Client: The target is a bacterial UPF0033 domain-containing protein. Which site does my antibody Fv face?

Target: MKFVENVKADVTTDIVYMMCPMHLLKLEEKIKELDDGQILEIMTDYDGALEDIPGWCEKTGNEFLGMSETEDFYKFYIRKKVKQK

Starting design: VH: QVQLVQSGAEVKKPGASVKVSCKASGYTFTNKGIHWVRQAPGQGLEWVGWILTFNGRTFYAQKFRGRVTMTRDTSISTAYMELSRLRSDDTAVYYCARLISGPGQRGFAYWGRGTLVTVSS VL: QAVLTQPPSVSGAPGQRVTISCTGSSSNLGGGMDGHWYQQLPGTAPKLLIYGNNKRPSGVPDRFSGSKSGTSASLAITGLQAEDEADYYCQSVESSGEVTVFGGGTQLTVL

Predicted complex (target, then binder):
Amino acid sequence: MKFVENVKADVTTDIVYMMCPMHLLKLEEKIKELDDGQILEIMTDYDGALEDIPGWCEKTGNEFLGMSETEDFYKFYIRKKVKQK
Amino acid sequence: QVQLVQSGAEVKKPGASVKVSCKASGYTFTNKGIHWVRQAPGQGLEWVGWILTFNGRTFYAQKFRGRVTMTRDTSISTAYMELSRLRSDDTAVYYCARLISGPGQRGFAYWGRGTLVTVSS
Amino acid sequence: QAVLTQPPSVSGAPGQRVTISCTGSSSNLGGGMDGHWYQQLPGTAPKLLIYGNNKRPSGVPDRFSGSKSGTSASLAITGLQAEDEADYYCQSVESSGEVTVFGGGTQLTVL
Repeated sequence: MKFVENVKADVTTDIVYMMCPMHLLKLEEKIKELDDGQILEIMTDYDGALEDIPGWCEKTGNEFLGMSETEDFYKFYIRKKVKQK
Repeated sequence: QVQLVQSGAEVKKPGASVKVSCKASGYTFTNKGIHWVRQAPGQGLEWVGWILTFNGRTFYAQKFRGRVTMTRDTSISTAYMELSRLRSDDTAVYYCARLISGPGQRGFAYWGRGTLVTVSS
Repeated sequence: QAVLTQPPSVSGAPGQRVTISCTGSSSNLGGGMDGHWYQQLPGTAPKLLIYGNNKRPSGVPDRFSGSKSGTSASLAITGLQAEDEADYYCQSVESSGEVTVFGGGTQLTVL
């Protein structure tokens, strides 16, 4: 797991209390709202996200920048892929 | 030393509204949501809904949609539950509760003492 | 009606073992969601006894234990004491994660 601090995100959202598969479905909806290359900060309490979000990034080509943990939440940082021409 | 301190008992007439407060201390208020659970006299626990104190996002049990509003004021670490169009079967003790610490944990480790709301004509 | 089904009452003698069942469905306990348990003494708020199926918060005696199998969760109390006479509730979440559900409660009597 890659840990980061002080990442400046362009968009902040949450999927708190959402579990498999709703957490990934909501992540897909949110990433579509970003422009290419923008950074999403997404907060969740779901332990399954520790595997699922990095895995989703790998499968979709979005860049997993890292995560940080508060006492009660995980914060994931994802850069939306830039489409190749 | 997590504490949830609730407002005092209320007596209301049918058709009125009630707003119960829940002041949190002993933790960072925005790090955990607040859930509301009620219990009618002699009955079981009934989940009403939750509010994420971070951003104010709410989710209500279907039974209460249209009658319940949950809000919070982060400047005073306080959550609120307002129930409108009260009827006699809304008479209950209303608890605020917070989940046990740690991401992914869904047990309620911290409870207020409850607020008795009596609805009578 | 409670989403999770508990027996309305159970009883046991001091020193004995009792179990309290909690039956859900594929949309909660059977869908991989954890079971949690609460003790409620008369006139008090519920107290968390077991979370995450089988974990005890600090201060809960080890004579309280929990388990989950399929669509059911179970609370076991060994070495039954008079002070254990209370109402017990199970709790879980629906598989979407957003909805909390409780059992109807079980009144434990210590004979």

Consultant: The site is mostly loops and strands, combining the target's V16, Y17, M19, M43 and F73 with acidic residues such as D14, D45 and D72. Numbering is sequential along each chain. Every structure and outcome here is a computed prediction, not a laboratory measurement.

Client: The first trial changes heavy-chain S to T at position 101 and G to D at 102, plus light-chain S to D at 96. What happens?

Consultant: Originally, S101 hydrogen-bonds to target E71, the G102 backbone bonds to target D72, and S96 grazes target Y17, M18 and M19. The modelled interaction gets weaker, with no reliable pose. Added acids may suit this acidic site poorly.

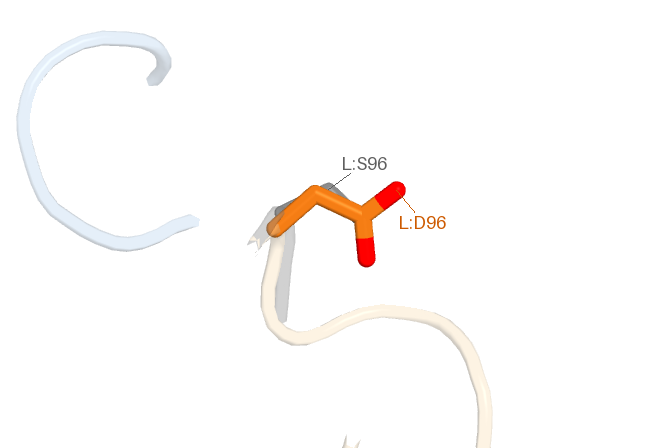
Light-chain S to D at position 96, old side chain gray and new orange; target residues, blue in close-ups, are too distant to appear. Dashes in these pictures mark polar contacts in a single prediction; the discussion ignores those that don't recur across predictions.

Client: What about heavy-chain N to A at position 31, K to N at 32 and R to F at 57?

Consultant: N31 brushes target D72 and F73, K32 forms a salt bridge with D72, and R57 pairs with target D14 and bonds to V16's backbone. The modelled interface deteriorates sharply, leaving the placement uncertain. Removing the positive charges is a plausible cause.

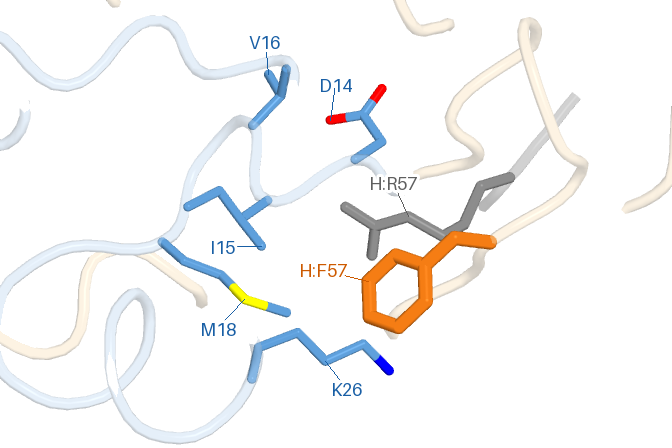
Heavy-chain R to F at position 57, near target D14 and V16.

Client: And heavy-chain K to Y at position 32 alone, replacing the lysine paired with target D72?

Consultant: That is predicted to be very harmful, and no dependable pose emerges. Tyrosine is bulky and neutral, so it probably cannot stand in for the salt bridge.

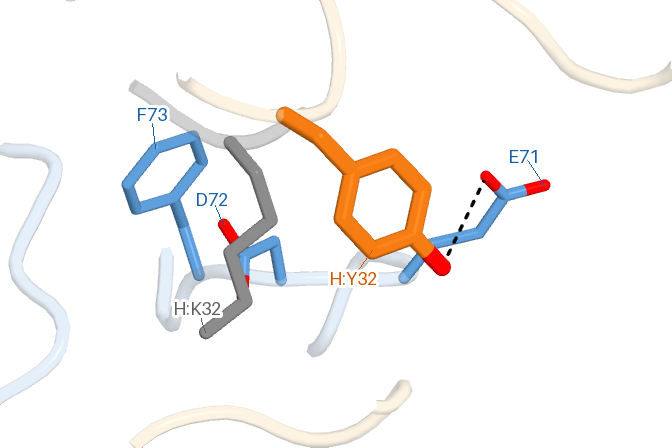
Heavy-chain K to Y at position 32, with target E71, D72 and F73.

Client: Heavy-chain P103 rests against target D45 and E71 through Y74. How does P to K at position 103 fare?

Consultant: The modelled interface improves, and this becomes the working design. Lysine forms a salt bridge with target E69 and hydrogen-bonds to the T70 and E71 backbones, still lying against D72 through Y74. Its reach and charge apparently outweigh a lost backbone bond between light-chain E98 and target Y17.

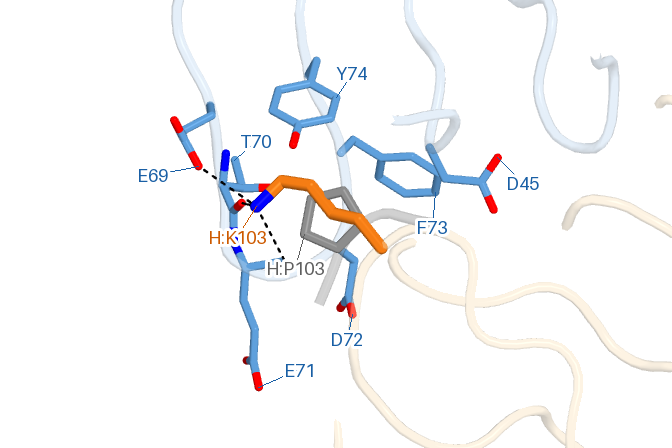
Heavy-chain P to K at position 103, with target D45 and E69 through Y74.

Client: Next come heavy-chain L to N at position 52, L to I at 99 and K to R at 103.

Consultant: Both leucines contact target Y17, L52 also meets V16, and K103 pairs with target E69. The modelled interaction gets much weaker, without a trustworthy pose. Keeping a positive charge at 103 is not enough here, though no single mutation can be blamed.

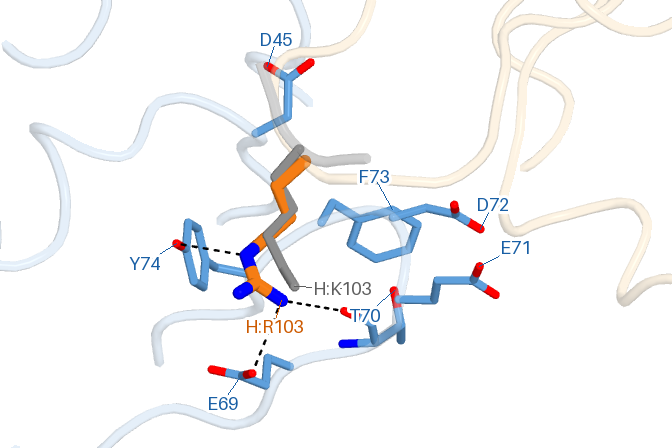
Heavy-chain K to R at position 103, with target D45 and E69 through Y74.

Client: What of heavy-chain L to P at position 99, I to L at 100 and K to P at 103?

Consultant: L99 touches target Y17, I100 has no steady partner, and K103 holds target E69. The combination is predicted to be harmful. P99 only skims Y17, L100 stays uninvolved, and P103 meets target D45, D72 and Y74 without the salt bridge, probably the costly loss.

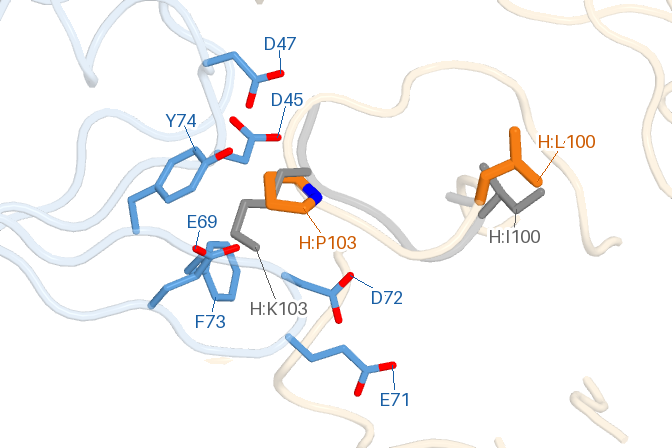
Heavy-chain K to P at position 103 and I to L at 100, with target D45, E69, D72 and Y74.

Client: Heavy-chain R106 lies against target Y17 and pairs with D45. What does R to W at position 106 do?

Consultant: The modelled interface deteriorates greatly, and its geometry is unresolved. The rigid, neutral ring may be a poor substitute for a flexible cation beside an acid.

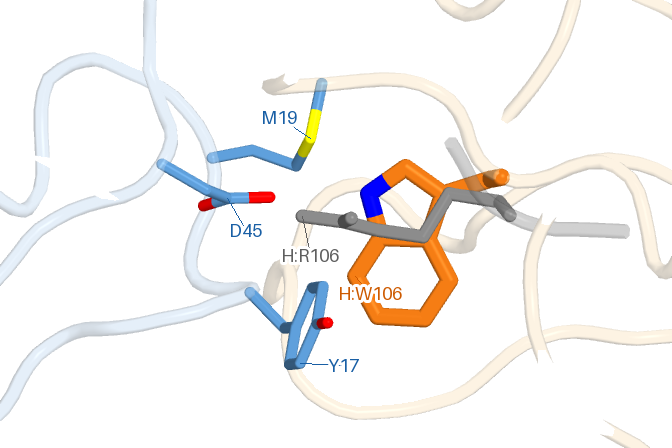
Heavy-chain R to W at position 106, with target Y17, M19 and D45.

Client: Consider heavy-chain S to P at position 101 and K to P at 103, with light-chain S to D at 96.

Consultant: In the working design, S101 grazes target E71 and D72, K103 pairs with E69, and S96 shares a backbone bond with target M19. The modelled interaction gets weaker. Both prolines find packing, P101 against target E71, but the salt bridge and the M19 bond disappear, which likely matters more.

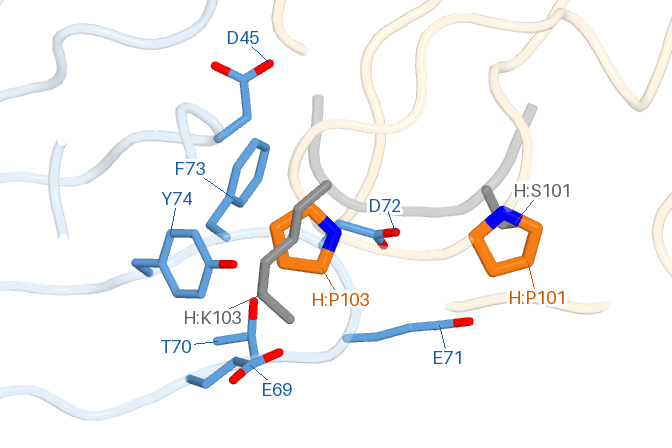
Heavy-chain K to P at position 103 and S to P at 101, with target D45 and E69 through Y74.

Client: How about heavy-chain N to E at position 31, S to R at 101 and K to F at 103?

Consultant: N31 and S101 lightly touch the target loop around D72, while K103 bonds to E69, T70 and E71. This set is predicted to be very harmful, with no credible pose. Phenylalanine cannot make lysine's polar contacts, and the new glutamate may repel D72.

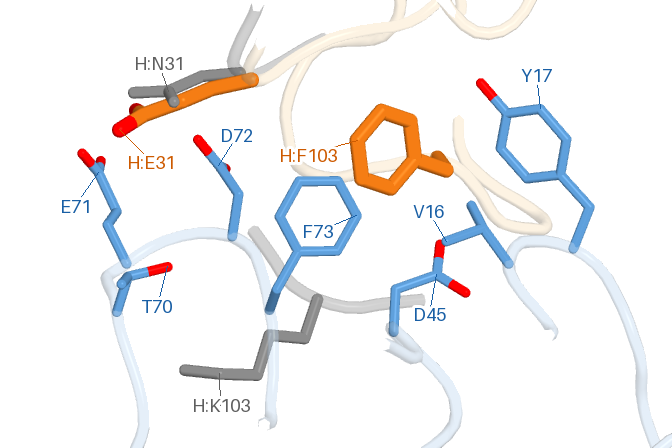
Heavy-chain K to F at position 103 and N to E at 31, overlaid on the earlier design's pose near target E71, D72 and F73.

Client: Then there are heavy-chain G to A at position 33 and L to P at 99, plus light-chain P to L at 57.

Consultant: G33 hardly reaches target Y17, L99 rests on it, and P57 has no steady target contact. The modelled interaction gets stronger, so all three mutations join the working design. A33 now packs against Y17 as P99 and heavy-chain L52 give up that packing; light-chain L57 remains uninvolved. Heavy-chain N31 meets target D72, and light-chain E98 trades contact with target M18 for its Y17 backbone bond. Alanine's methyl may seat the tyrosine better, but its contribution is not isolated.

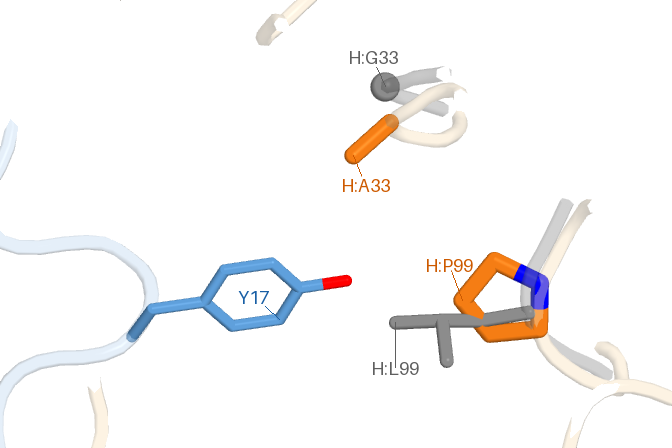
Heavy-chain G to A at position 33 and L to P at 99, with target Y17.

Client: Heavy-chain R57 holds target D14 and the V16 backbone. What follows from R to I at position 57?

Consultant: The modelled interface deteriorates severely. Isoleucine barely reaches D14, and light-chain E98 loses its bond to target Y17. This position seems to need a long, positive hydrogen-bond donor.

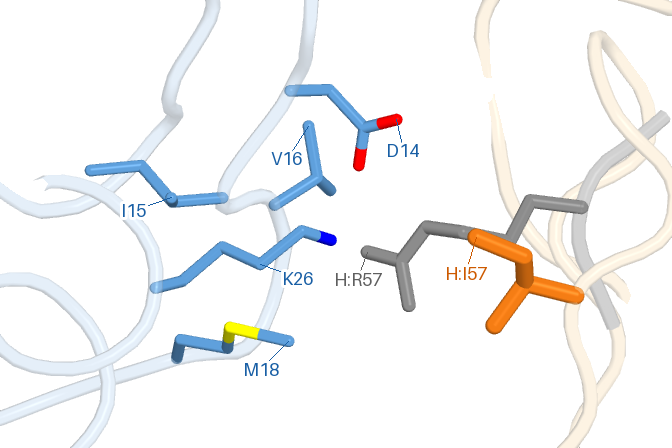
Heavy-chain R to I at position 57, near target D14 and V16.

Client: And heavy-chain K to R at position 32, where lysine pairs with target D72?

Consultant: It is predicted to be harmful. Arginine keeps the packing and salt bridge, but neighbouring heavy-chain N31 loses its packing against D72. The larger charged group may fit less neatly.

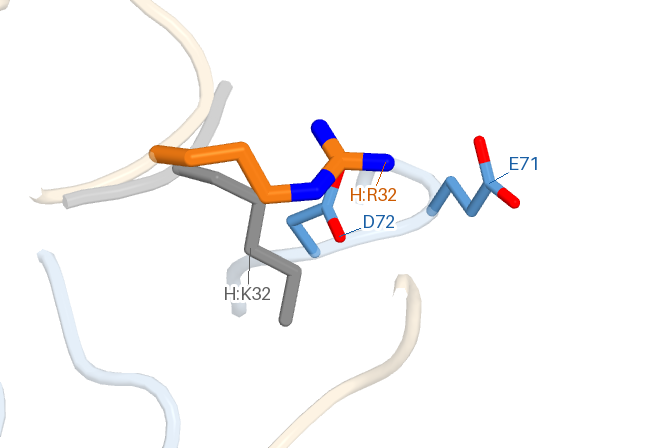
Heavy-chain K to R at position 32, with target E71 and D72.

Client: What about heavy-chain K to P at position 103 by itself? That lysine bonds to target E69, T70 and E71.

Consultant: The modelled interaction gets weaker. Proline retains only packing, against target D45, D72 and Y74. Heavy-chain R106 gains a salt bridge with D45, apparently too little to replace lysine's bonds.

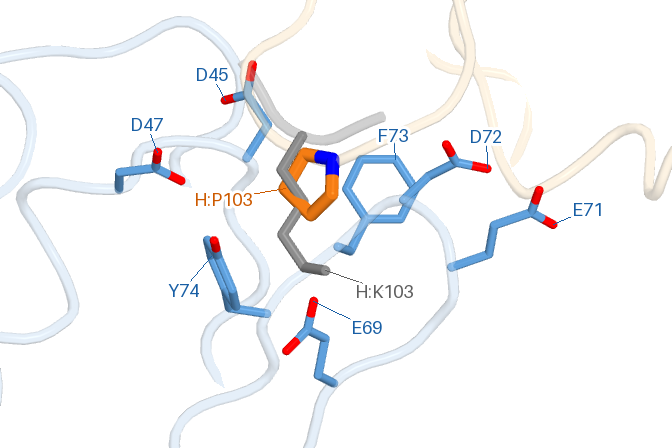
Heavy-chain K to P at position 103, with target D45, E69, D72 and Y74.

Client: Take heavy-chain F to W at position 54, S to Y at 101 and R to W at 106.

Consultant: F54 covers target D14, V16, M43 and F73, S101 brushes E71 and D72, and R106 lies on Y17. The modelled interface deteriorates badly. W54 hydrogen-bonds to target D14, Y101 meets E71 and W106 keeps Y17, yet heavy-chain K103 and G104 lose backbone bonds to target E71 and D45. The added bulk may displace CDR-H3.

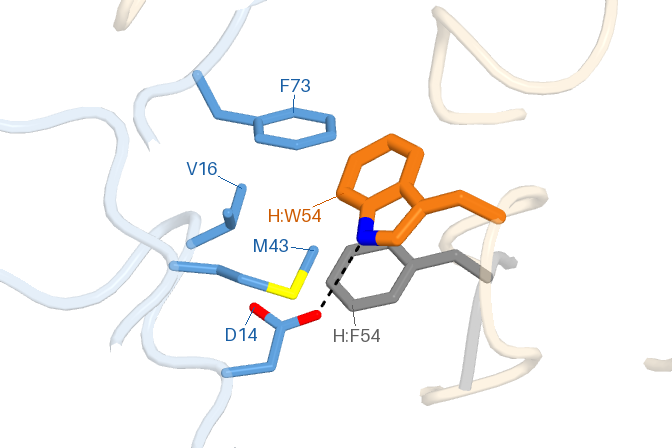
Heavy-chain F to W at position 54, with target D14, V16, M43 and F73.

Client: Light-chain S95 just grazes target M19. Does S to F at position 95 matter?

Consultant: It is predicted to be harmless but brings no clear gain, so the working design keeps serine. Phenylalanine only skims target C20, seemingly exchanging one marginal contact for another.

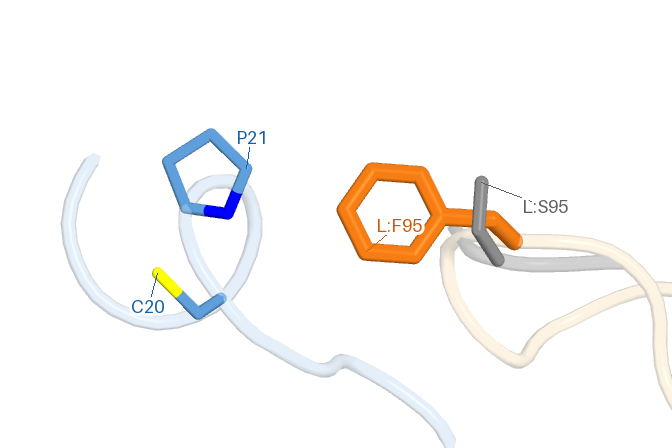
Light-chain S to F at position 95, with target C20 and P21.

Client: What comes of heavy-chain R to D at position 57, G to R at 102 and K to W at 103?

Consultant: R57 and K103 form salt bridges with target D14 and E69, and G102's backbone bonds to target D72. The modelled interaction gets far weaker, with no convincing placement. Neither replacement at 57 or 103 can pair with an acid, and aspartate probably repels D14.

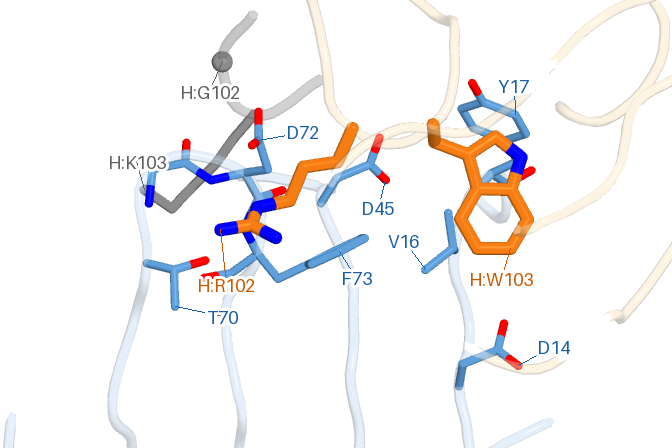
Heavy-chain K to W at position 103 and G to R at 102, overlaid on the earlier design's pose near target D45, E71 and D72.

Client: And heavy-chain L to F at position 52, F to I at 54 and G to S at 102?

Consultant: L52 touches target V16, F54 covers the patch around V16 and M43, and G102 bonds to D72. Together these mutations are predicted to be very harmful. F52 spreads over target D14, V16 and F73, I54 keeps only M43, and S102 has no steady contact. Heavy-chain K103 also loses its backbone bond to target E71, so a disturbed CDR-H3 may contribute.

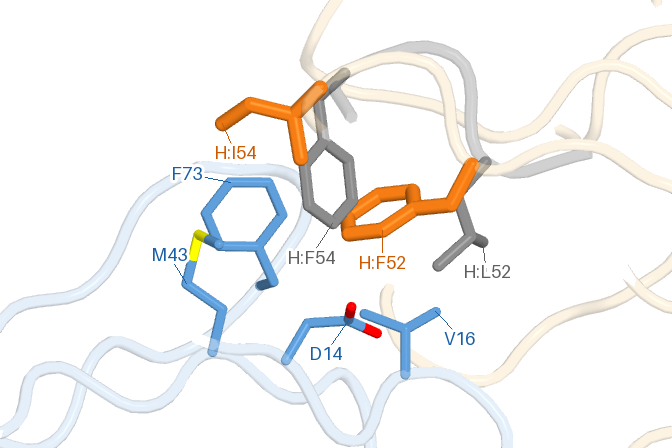
Heavy-chain L to F at position 52 and F to I at 54, with target D14, V16, M43 and F73.

Client: How do heavy-chain F to L at position 54, N to R at 55 and S to Y at 101 fare?

Consultant: F54 covers that same patch, N55 hydrogen-bonds to target D14, and S101 skims E71 and D72. The modelled interface deteriorates steeply. R55 gains a salt bridge with D14 and a bond to target T12's backbone, but L54 retains only M43, Y101 stays peripheral, and heavy-chain K103 loses its backbone bond to E71. Those losses plausibly outweigh the new charge pair.

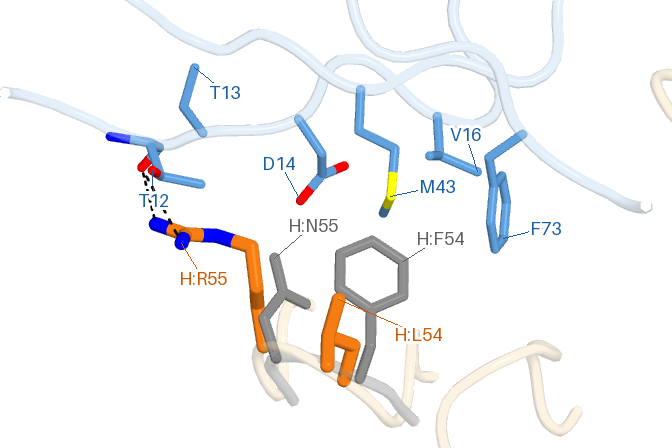
Heavy-chain F to L at position 54 and N to R at 55, with target T12, D14, V16, M43 and F73.

Client: Which design is best overall?

Consultant: The one carrying heavy-chain G to A at position 33, L to P at 99 and P to K at 103, plus light-chain P to L at 57. Its modelled interaction is much stronger than the starting design's, with moderate confidence in the interface.

Final design: VH: QVQLVQSGAEVKKPGASVKVSCKASGYTFTNKAIHWVRQAPGQGLEWVGWILTFNGRTFYAQKFRGRVTMTRDTSISTAYMELSRLRSDDTAVYYCARPISGKGQRGFAYWGRGTLVTVSS VL: QAVLTQPPSVSGAPGQRVTISCTGSSSNLGGGMDGHWYQQLPGTAPKLLIYGNNKRLSGVPDRFSGSKSGTSASLAITGLQAEDEADYYCQSVESSGEVTVFGGGTQLTVL

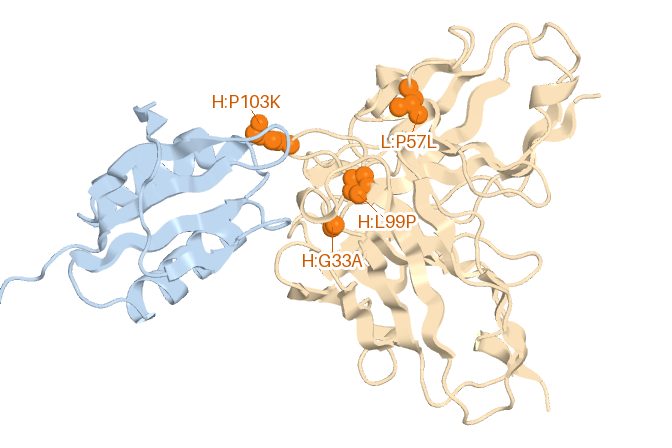
The final complex, target pale blue and binder pale orange, with side chains that differ from the start as orange spheres.

Client: So what does this target want from a binder?

Consultant: The predictions favor precisely placed positive charges: heavy-chain K32, R57 and K103, facing target D72, D14 and E69 respectively. Single mutations support each, as they do heavy-chain R106 beside target Y17. Around that tyrosine, the favored design also places a small heavy-chain A33 and the rings of H35 and W50. Heavy-chain F54 covers the hydrophobic patch, while heavy-chain G102 and G104 and light-chain S96 and E98 supply backbone bonds; support for these and for A33, H35 and W50 comes only from contacts or combined mutations. The predictions argue against removing those charges, swapping heavy-chain K32 even for arginine, and, more tentatively, adding acids near the site or crowding CDR-H3 with large rings.